# Substitutions in a minibinder against a DUF4265 domain-containing protein

Target, a DUF4265 domain-containing protein: MDTSTAQFHKIIFKLTVDADGYPPVEYESMWGIQRGADVYQLDNTPYYLYGVSKGDWVLTRAEAHERIATGVVRQSGHSTLRVFAERESERSEIVQYLRSLGARCTVTRGLSLFTVDIAPEVSFCAIDQYLASISDDQHVAYEDACLQHEAIEPARLSECSSLASLECVTWRDH

Starting binder: VTLDEILSAKTDAEKARLFREAEIEQRAAGREPLRVRIENGDFTDAELDQLEALRRFLEKVHAERFRGERR

The predicted pose of the binder on its target:
């Protein structure tokens, strides 16, 4: 028996496009590792999607040749931030420093917007304080995409969760 | 949906819609997202000006979202 036959699947998320047309796409794909019949654990960090982080477990539904996410069933404890850094040299310095704090950054060459994955054992406070210190809302700005760390202010958690397109759902194996 | 069709659209909203359709097609065909293909230069020489125009469009969208006190 090959227990390593767990397969990576593309998991499709429907995005909520706001009145300003953001994000500029209506779907985003992520990679998932199967954990149950219709349950997948995400293996990368979203670029546009809110309310979901790397390592989260999502409920899905098969539709034709695609697998569509329908809810979040287990949060991993990872938080996700997005950083816009207009100037390439500054962006490289920011990425290096965030990595030195323990974050993982996913950068698309040629684009000013990148994602920051903050594992549960990494200090959210240190990363947040740094980003706040360098942000001028013009050349450098950042937003909360998904907040799962402890000790985050309830109002900030509430505002961030209002952006999520998926709801947390109960998955029980009884 | 082709790059020419996306870039010929008259409004940013229509560009975004066509870009979304192209991304769905890339995904259905098992290809990398257009964003990743832009980074890797995975286009012909005839597409180079279109590739740069698409990158500038995305940069405009991202800048408009993140600048100032609001989107």
């Amino acid at each position: 028996m090959d227990t390593s036959t767990a397969q990576f699947h593309k998991i499709i998320f429907k995005l909520t496009v706001d009145a300003d047309g953001y994000p500029p796409v209506e779907y985003e794909s992520m990679w998932g590792i199967q954990r149950g019949a219709d349950v997948y654990q995400l293996d990368n960090t979203p670029y546009y999607l809110y309310g979901v982080s790397k390592g989260d477990w999502v409920l899905t539904r098969a539709e034709a040749h695609e697998r569509i996410a329908t809810g979040v069933v287990r949060q991993s404890g990872h938080s996700t931030l997005r950083v816009f850094a207009e100037r390439e040299s500054e962006r490289s310095e920011i990425v290096q420093y965030l990595r030195s704090l323990g974050a993982r950054c996913t950068v698309t060459r040629g684009l000013s917007l990148f994602t920051v994955d903050i594992a549960p054992e990494v200090s959210f406070c240190a990363i947040d304080q740094y980003l706040a210190s360098i942000s001028d809302d013009q050349h450098v700005a950042y937003e909360d995409a998904c907040l799962q760390h402890e000790a985050i202010e309830p109002a900030r958690l509430s505002e961030c969760s209002s952006l999520a397109s998926l709801e947390c759902v109960t998955w029980r194996d009884h | 949906v082709t790059l020419d069709e996306i870039l010929s659209a008259k409004t940013d909203a229509e560009k975004a819609r066509l870009f979304r359709e192209a991304e769905i097609e890339q995904r259905a065909a098992g290809r990398e997202p257009l964003r990743v293909r832009i980074e890797n230069g995975d286009f012909t020489d005839a597409e180079l000006d279109q590739l740069e125009a698409l990158r500038r469009f995305l940069e405009k969208v991202h800048a408009e979202r993140f600048r100032g006190e609001r989107r």

All structures and binding outcomes here are computational predictions, and none has been measured.

## Leu58 to Gln, Glu59 to Thr, Phe66 to Val

Problem: On binder helix 4, Leu58 grazes the target, Glu59 hydrogen-bonds to target Ser112, and Phe66 lies against target Phe84, Leu113 and Tyr142. What happens when all three change?

Solution: Predicted binding is sharply reduced, and the starting design remains the incumbent, the best so far. The variant cannot be placed reliably on the target. Losing the aromatic ring may contribute, but the effects are not separable.

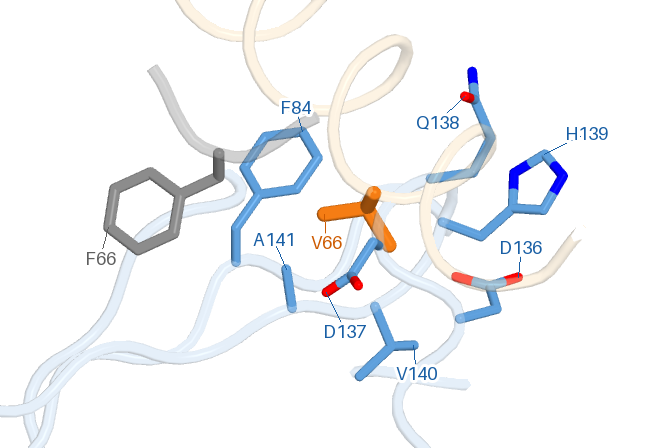
Phe66 to Val, laid onto the earlier pose near target Phe84 and Ala141, with the old side chain gray, the new one orange and target residues blue. Dashes in these pictures mark polar contacts in a single prediction; the description keeps to bonds found in a majority of the models.

## Arg35 to Ile, Glu39 to Asp, Phe66 to Leu

Problem: On binder helix 3, Arg35 touches target Tyr47 and Leu111, and both it and Glu39 contact target Thr108. Can they be shortened while Phe66 becomes leucine?

Solution: This greatly reduces predicted binding, and no dependable arrangement emerges. Leucine is hydrophobic, but may be a poor stand-in for a broad, flat ring.

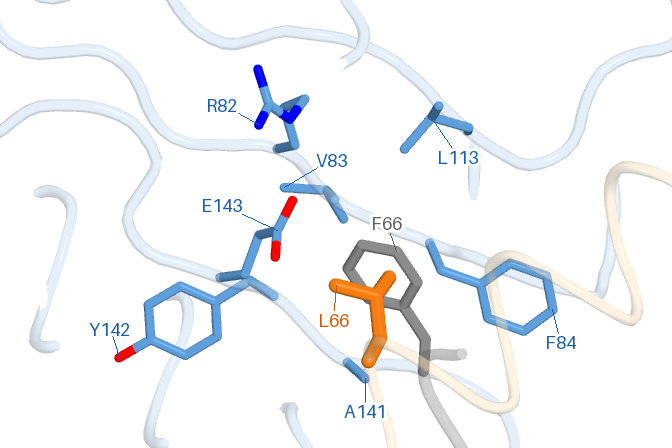
Phe66 to Leu beside target Phe84, Leu113 and Tyr142.

## Arg35 to Val, Glu39 to Asp

Problem: What if only those two binder residues beside target Thr108 change?

Solution: Predicted binding is essentially unchanged, so the incumbent stays. Val35 brushes target Tyr48 and Leu111, while Asp39 meets target Arg109. This tolerance points toward Phe66 as the previous variant's costly loss, although position 35 also differs between them.

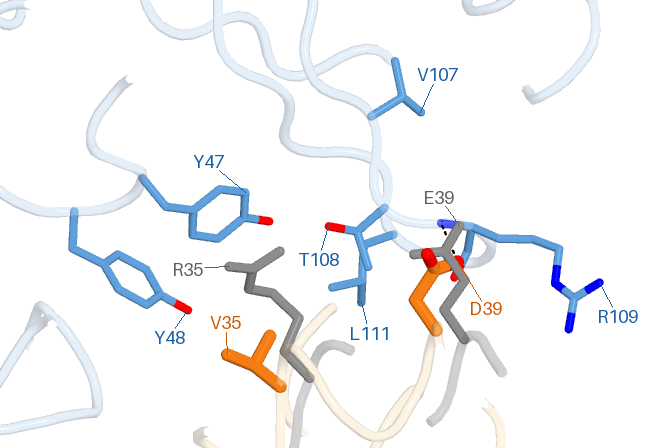
Arg35 to Val and Glu39 to Asp near target Tyr48, Thr108 and Arg109.

## Arg67 to Phe

Problem: At the end of binder helix 4, Arg67 forms a salt bridge with target Glu86 and a hydrogen bond to the target's Gln138 backbone. How does a ring compare?

Solution: Predicted binding is improved, making this the incumbent. Phe67 rests against target Phe84 and the stretch from Asp137 to Ala141. Covering that surface probably outweighs the lost polar contacts, for which water competes.

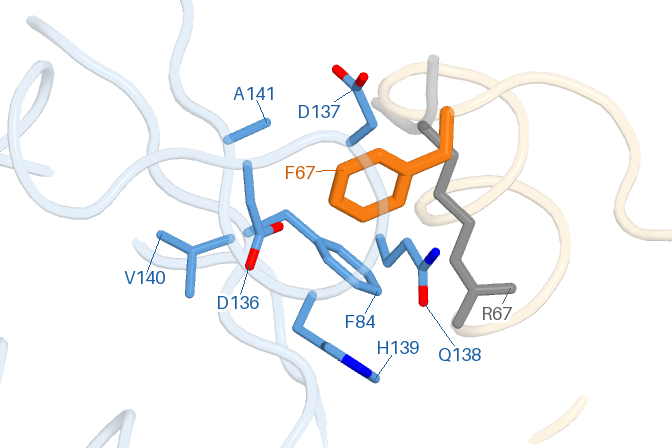
Arg67 to Phe beside target Phe84 and Asp137 through Ala141.

## Glu32 to Asp

Problem: Glu32, in a binder loop, forms a salt bridge with target Lys10. Does the acid's length matter?

Solution: The shorter acid reduces predicted binding. Asp32 keeps the salt bridge, so the contacts do not explain the result.

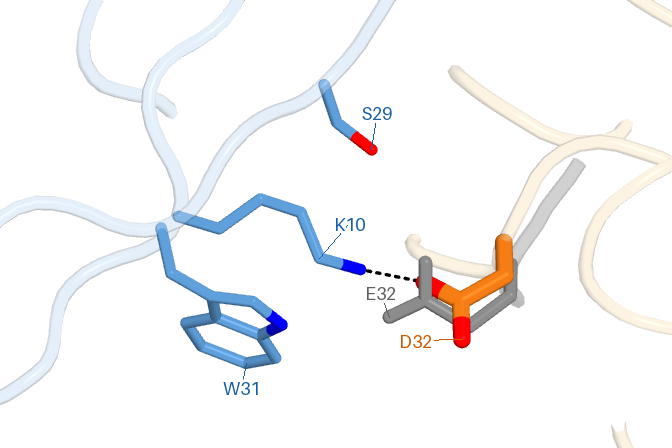
Glu32 to Asp near target Lys10, Ser29 and Trp31.

## Glu39 to Asp, Phe67 to Lys

Problem: The binder's Glu39 hydrogen-bonds to target Thr108, and its Phe67 covers the patch beside target Phe84. What do aspartate and lysine do here?

Solution: Predicted binding is reduced. Asp39 scarcely reaches target Thr108. Lys67 pairs with target Glu86 but covers less of the patch, and either lost contact could be responsible.

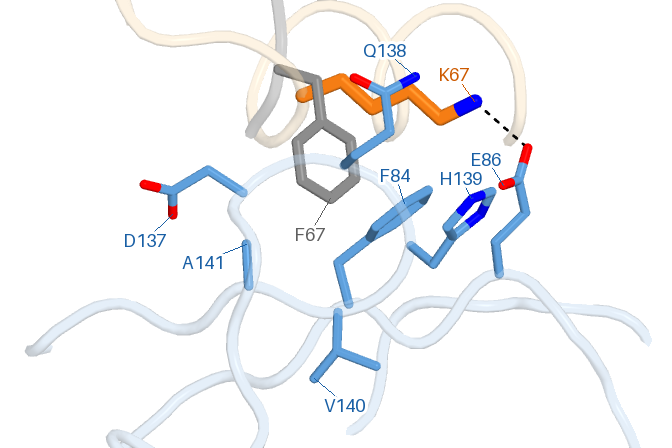
Phe67 to Lys near target Phe84, Glu86 and Gln138.

## Glu59 to Ile, Val61 to Leu, Arg65 to Trp

Problem: The binder's Glu59 hydrogen-bonds to target Ser112, Val61 touches target Tyr22 and Pro24, and Arg65 forms salt bridges with target Asp18 and Glu143. Does a more hydrophobic helix 4 suit this surface?

Solution: Predicted binding is much reduced, with no trustworthy placement of the binder. Tryptophan cannot balance the target's acids, and isoleucine's side chain cannot hydrogen-bond, so lost polar pairing is a plausible cause.

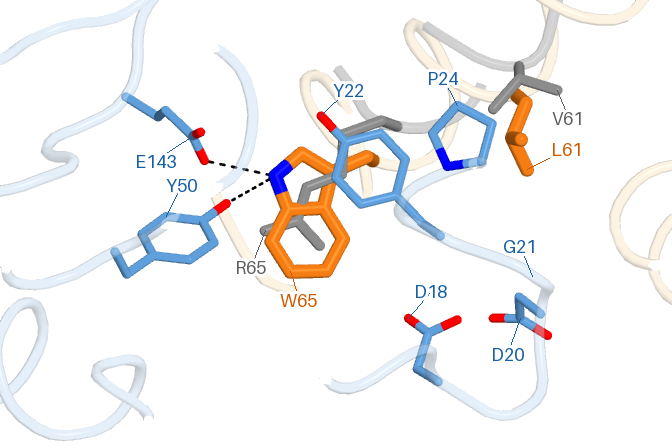
Arg65 to Trp and Val61 to Leu near target Asp18, Tyr22, Pro24 and Glu143.

## Phe19 to Trp, Glu59 to Asn

Problem: Phe19, on binder helix 2, contacts target Pro24 and Val25, while Glu59 sits against target Leu111 and Ser112. How do a larger ring and a neutral amide fare?

Solution: Together they improve predicted binding and enter the incumbent. Trp19 keeps only the Pro24 contact, while Asn59 hydrogen-bonds to the target backbone at Gly110 and Ser112. An amide both donates and accepts hydrogen bonds, which may suit this loop, though neither substitution is tested alone.

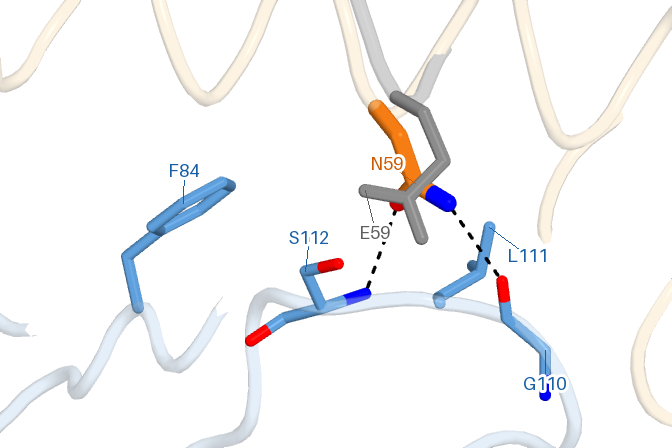
Glu59 to Asn beside target Gly110, Leu111 and Ser112.

## Glu39 to Leu

Problem: The binder's Glu39 leans on target Thr108. What does a hydrophobic replacement do?

Solution: Predicted binding is strongly reduced. Leu39 reaches target Tyr47, while binder Arg35 leaves target Tyr47 and Leu111 for Val25, Tyr27 and Glu28. The leucine may be displacing the arginine, one helical turn away.

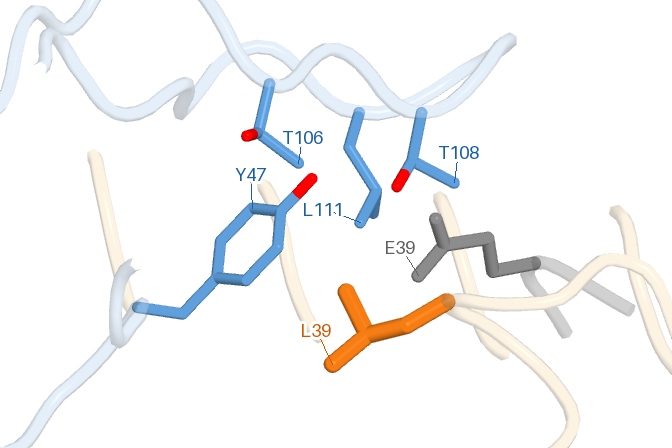
Glu39 to Leu near target Tyr47, Thr108 and Leu111.

## Arg27 to Tyr, Gly30 to Tyr, Glu39 to His

Problem: Arg27, on binder helix 2, lies against target Tyr27 and pairs with target Glu66. The binder's loop residue Gly30 skims target Lys10, and Glu39 meets target Thr108. Can these positions take rings?

Solution: The variant's predicted binding is greatly reduced. The binder shifts, its new Tyr27 only grazes target Trp31 and Asn44, and the other rings find no lasting partner. Broken salt bridges to target Glu66 and Lys10 may contribute.

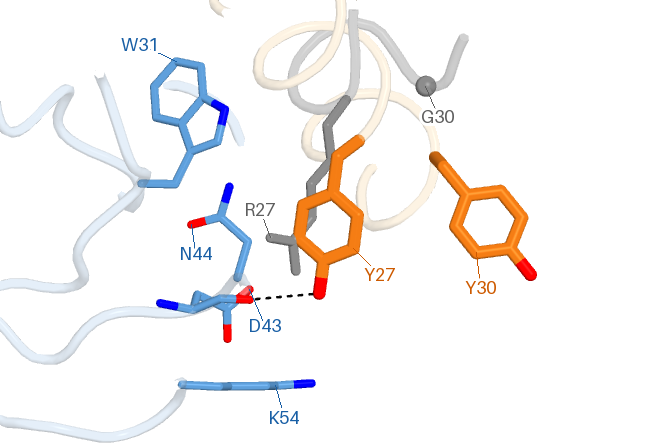
Arg27 to Tyr and Gly30 to Tyr near target Trp31 and Asn44, with the old binder laid onto the new pose.

## Trp19 to Phe, Arg35 to Ile, Glu39 to Leu

Problem: The binder's Trp19 touches target Pro24, Arg35 contacts target Tyr47, Tyr48 and Leu111, and Glu39 meets target Thr108. What happens when Phe19 returns and both helix 3 residues turn hydrophobic?

Solution: Predicted binding is improved, and all three substitutions are carried forward. Phe19 contacts target Val25, and Ile35 touches target Val25 and Tyr48. Leu39 sits against target Tyr47, with a backbone hydrogen bond to Thr108. Since Leu39 alone is harmful, its value depends on context. Perhaps the compact Ile35 leaves it room, though Phe19 may also help.

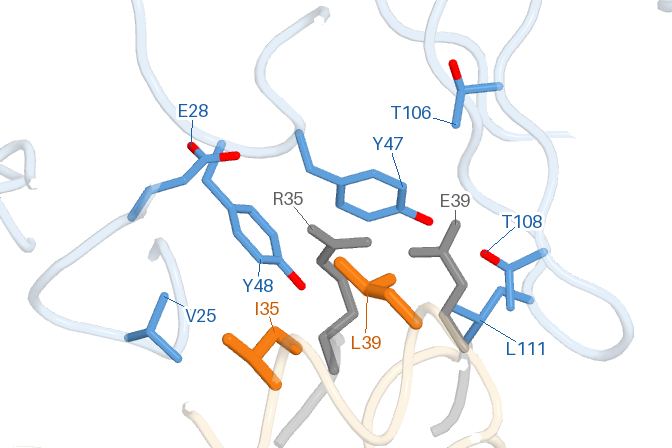
Arg35 to Ile and Glu39 to Leu near target Val25, Tyr47, Tyr48 and Thr108.

## Arg20 to Trp, Glu23 to Phe

Problem: On binder helix 2, Arg20 now hydrogen-bonds to the target backbone at Gly21 and Pro23, and Glu23 touches target Val25. Do aromatics suit these spots?

Solution: They sharply reduce predicted binding. Trp20 lies on target Val25 and Glu26, Phe23 meets target Tyr27, and binder Phe19 loses target Val25. The new packing apparently cannot replace arginine's hydrogen bonds to the loop.

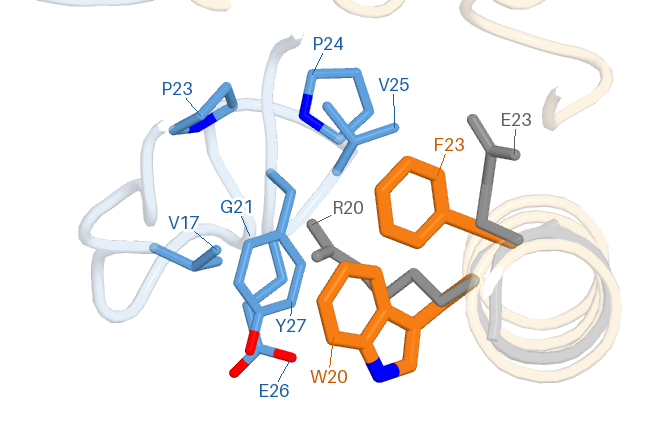
Arg20 to Trp and Glu23 to Phe near target Gly21, Pro23, Val25 and Tyr27.

## Phe19 to Leu, Arg27 to Asn, Arg55 to Glu

Problem: The binder's Phe19 contacts target Val25, and Arg27 pairs with target Glu66. Arg55, on helix 4, hydrogen-bonds to the backbone of target Arg109 despite their like charges. What follows from reversing that charge while shrinking the other two?

Solution: Predicted binding is heavily reduced. Leu19 has no stable contact, Asn27 touches target Tyr27 without the salt bridge, and Glu55 loses the hydrogen bond without pairing with target Arg109. These losses probably exceed any relief from repulsion.

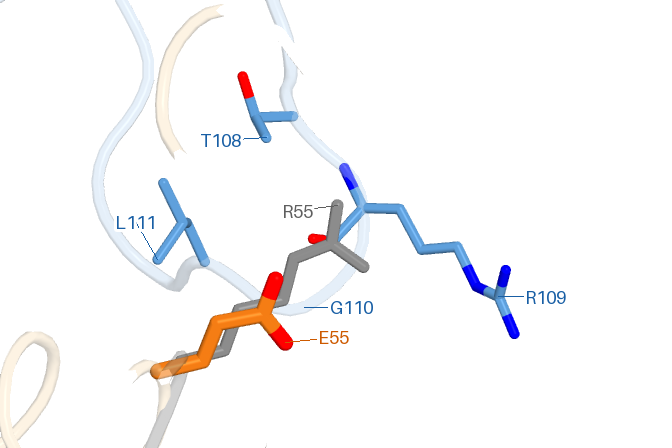
Arg55 to Glu beside target Arg109, Gly110 and Leu111.

## Phe19 to Ile, Arg71 to Met

Problem: The binder's Phe19 rests on target Val25, while its terminal Arg71 has no regular partner. Can aliphatic side chains serve instead?

Solution: A large reduction in predicted binding follows. Ile19 just brushes target Pro24, and Met71 stays unengaged. The missing ring is the likelier cause, although a lost terminal charge could matter.

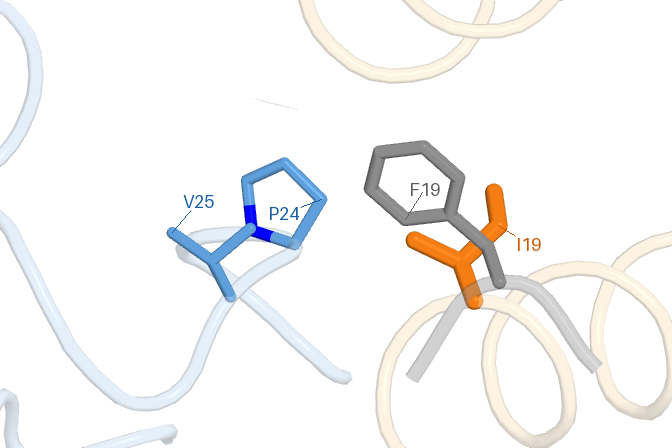
Phe19 to Ile near target Pro24 and Val25.

## Arg20 to Glu, Arg27 to Gln, Phe67 to Asn

Problem: The binder's Arg20 holds the target loop at Gly21, Arg27 pairs with target Glu66, and Phe67 covers the target's Phe84 patch. How do smaller polar residues compare?

Solution: Predicted binding is severely reduced. The binder moves, Glu20 and Gln27 lose touch with the target, and Asn67 only skims target Asp137 and Gln138. Weakening several anchors at once likely explains it.

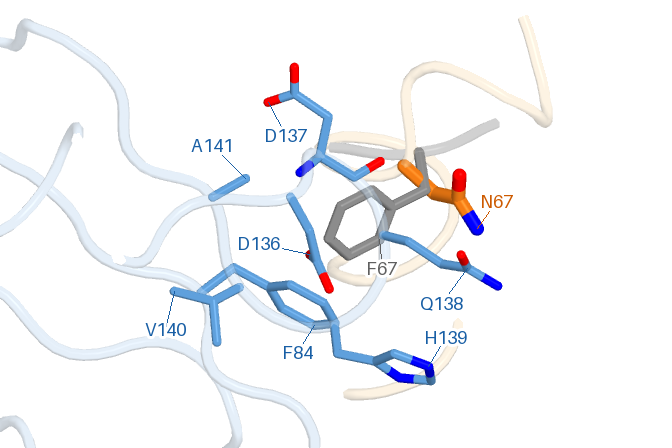
Phe67 to Asn near target Phe84, Asp137 and Gln138.

## Val36 to Asp, Phe67 to Leu, Arg71 to Lys

Problem: Neither Val36, on binder helix 3, nor Arg71 contacts the target consistently, whereas Phe67 spans target Phe84 and Asp137 to Ala141. What is the net effect of replacing them?

Solution: Predicted binding is reduced. Asp36 gains a salt bridge to target Lys10 and a hydrogen bond to Ser29, while Lys71 stays free. Leu67 misses target His139, Val140 and Ala141, which may outweigh those gains.

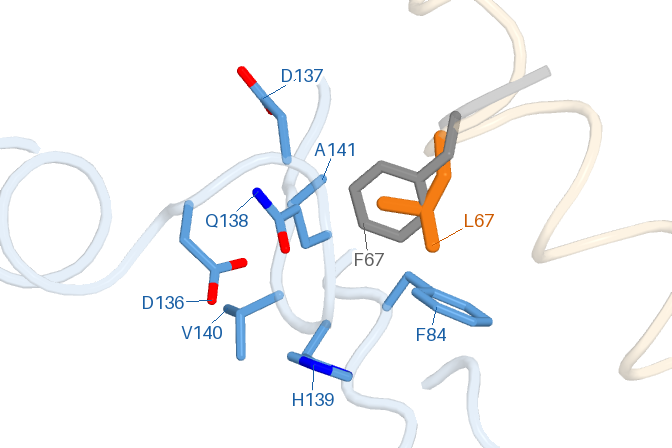
Phe67 to Leu beside target Phe84 and Asp137 through Ala141.

## Arg20 to Ala, Leu39 to Asp, Phe67 to Arg

Problem: The binder's Arg20 bonds to the target backbone, Leu39 touches target Tyr47, and Phe67 meets target Phe84. What if the first is trimmed and the others become charged?

Solution: The combination greatly reduces predicted binding, and the binder repositions. Ala20 makes only glancing contact, Asp39 touches target Thr108 but not Tyr47, and Arg67 regains target Glu86. That salt bridge seems insufficient to repay the lost packing and hydrogen bonds.

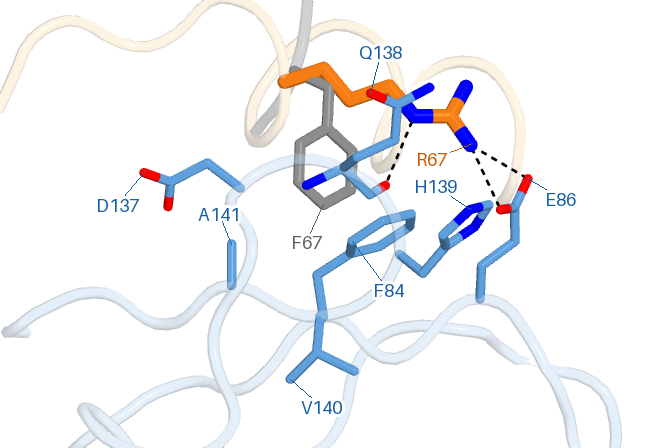
Phe67 to Arg near target Phe84, Glu86 and Gln138.

## Ile38 to Val, Phe66 to Asp

Problem: Ile38, on binder helix 3, lightly touches target Thr108, and Phe66 nestles against target Phe84, Leu113 and Ala141 to Glu143. How do valine and an acid perform?

Solution: Predicted binding is reduced, and the incumbent stands. Val38 keeps the light contact, but Asp66 disengages. A charge probably fits poorly on this largely hydrophobic surface, especially beside target Glu143.

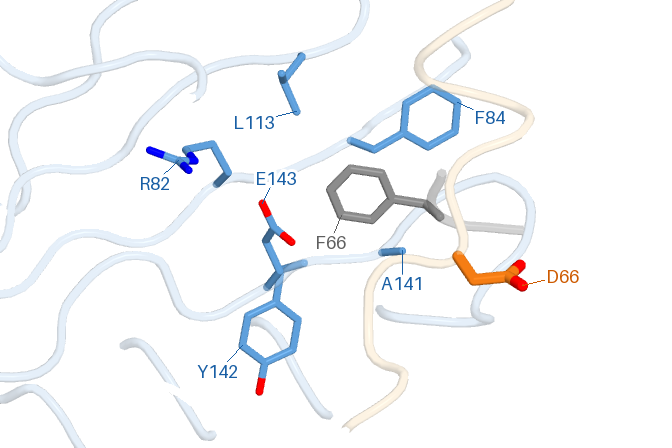
Phe66 to Asp near target Phe84, Leu113 and Glu143.

## Arg35 to Ile, Glu39 to Leu, Glu59 to Asn and Arg67 to Phe together

The best design overall carries these four substitutions. Its interface is confidently modelled, and its predicted binding is greatly improved over the start.

Final binder: VTLDEILSAKTDAEKARLFREAEIEQRAAGREPLIVRILNGDFTDAELDQLEALRRFLNKVHAERFFGERR

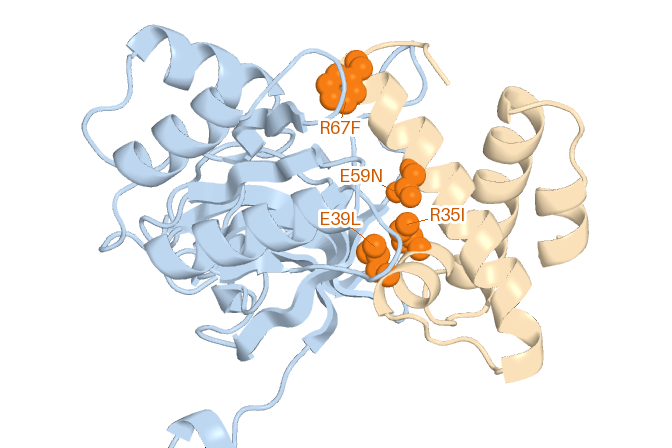
The whole final complex, with the target pale blue, the binder pale orange and side chains that differ from the start as orange spheres.

## What this target wants from a binder

The predictions favor phenylalanine at binder positions 66 and 67, covering the surface around target Phe84. Elsewhere on helix 4 they favor matched polar groups: Asn59 for the backbone of target Gly110 and Ser112, Arg65 for target Asp18 and Glu143, and Arg55 for the backbone of target Arg109.

On binder helix 2, the preferred set is Phe19 against target Val25, Arg20 bonding to the target's Gly21 loop, and Arg27 paired with target Glu66. In the following binder loop, glutamate ranks above aspartate at position 32. On helix 3, hydrophobic Ile35 and Leu39 are favored together, in the presence of Phe19, against target Tyr48 and Tyr47. Many of these preferences come from grouped substitutions, so individual contributions remain uncertain.

The predictions argue against smaller or charged residues at binder positions 66 and 67, against swapping interface arginines for aromatic bulk, and against introducing Leu39 alone while Arg35 and Trp19 remain.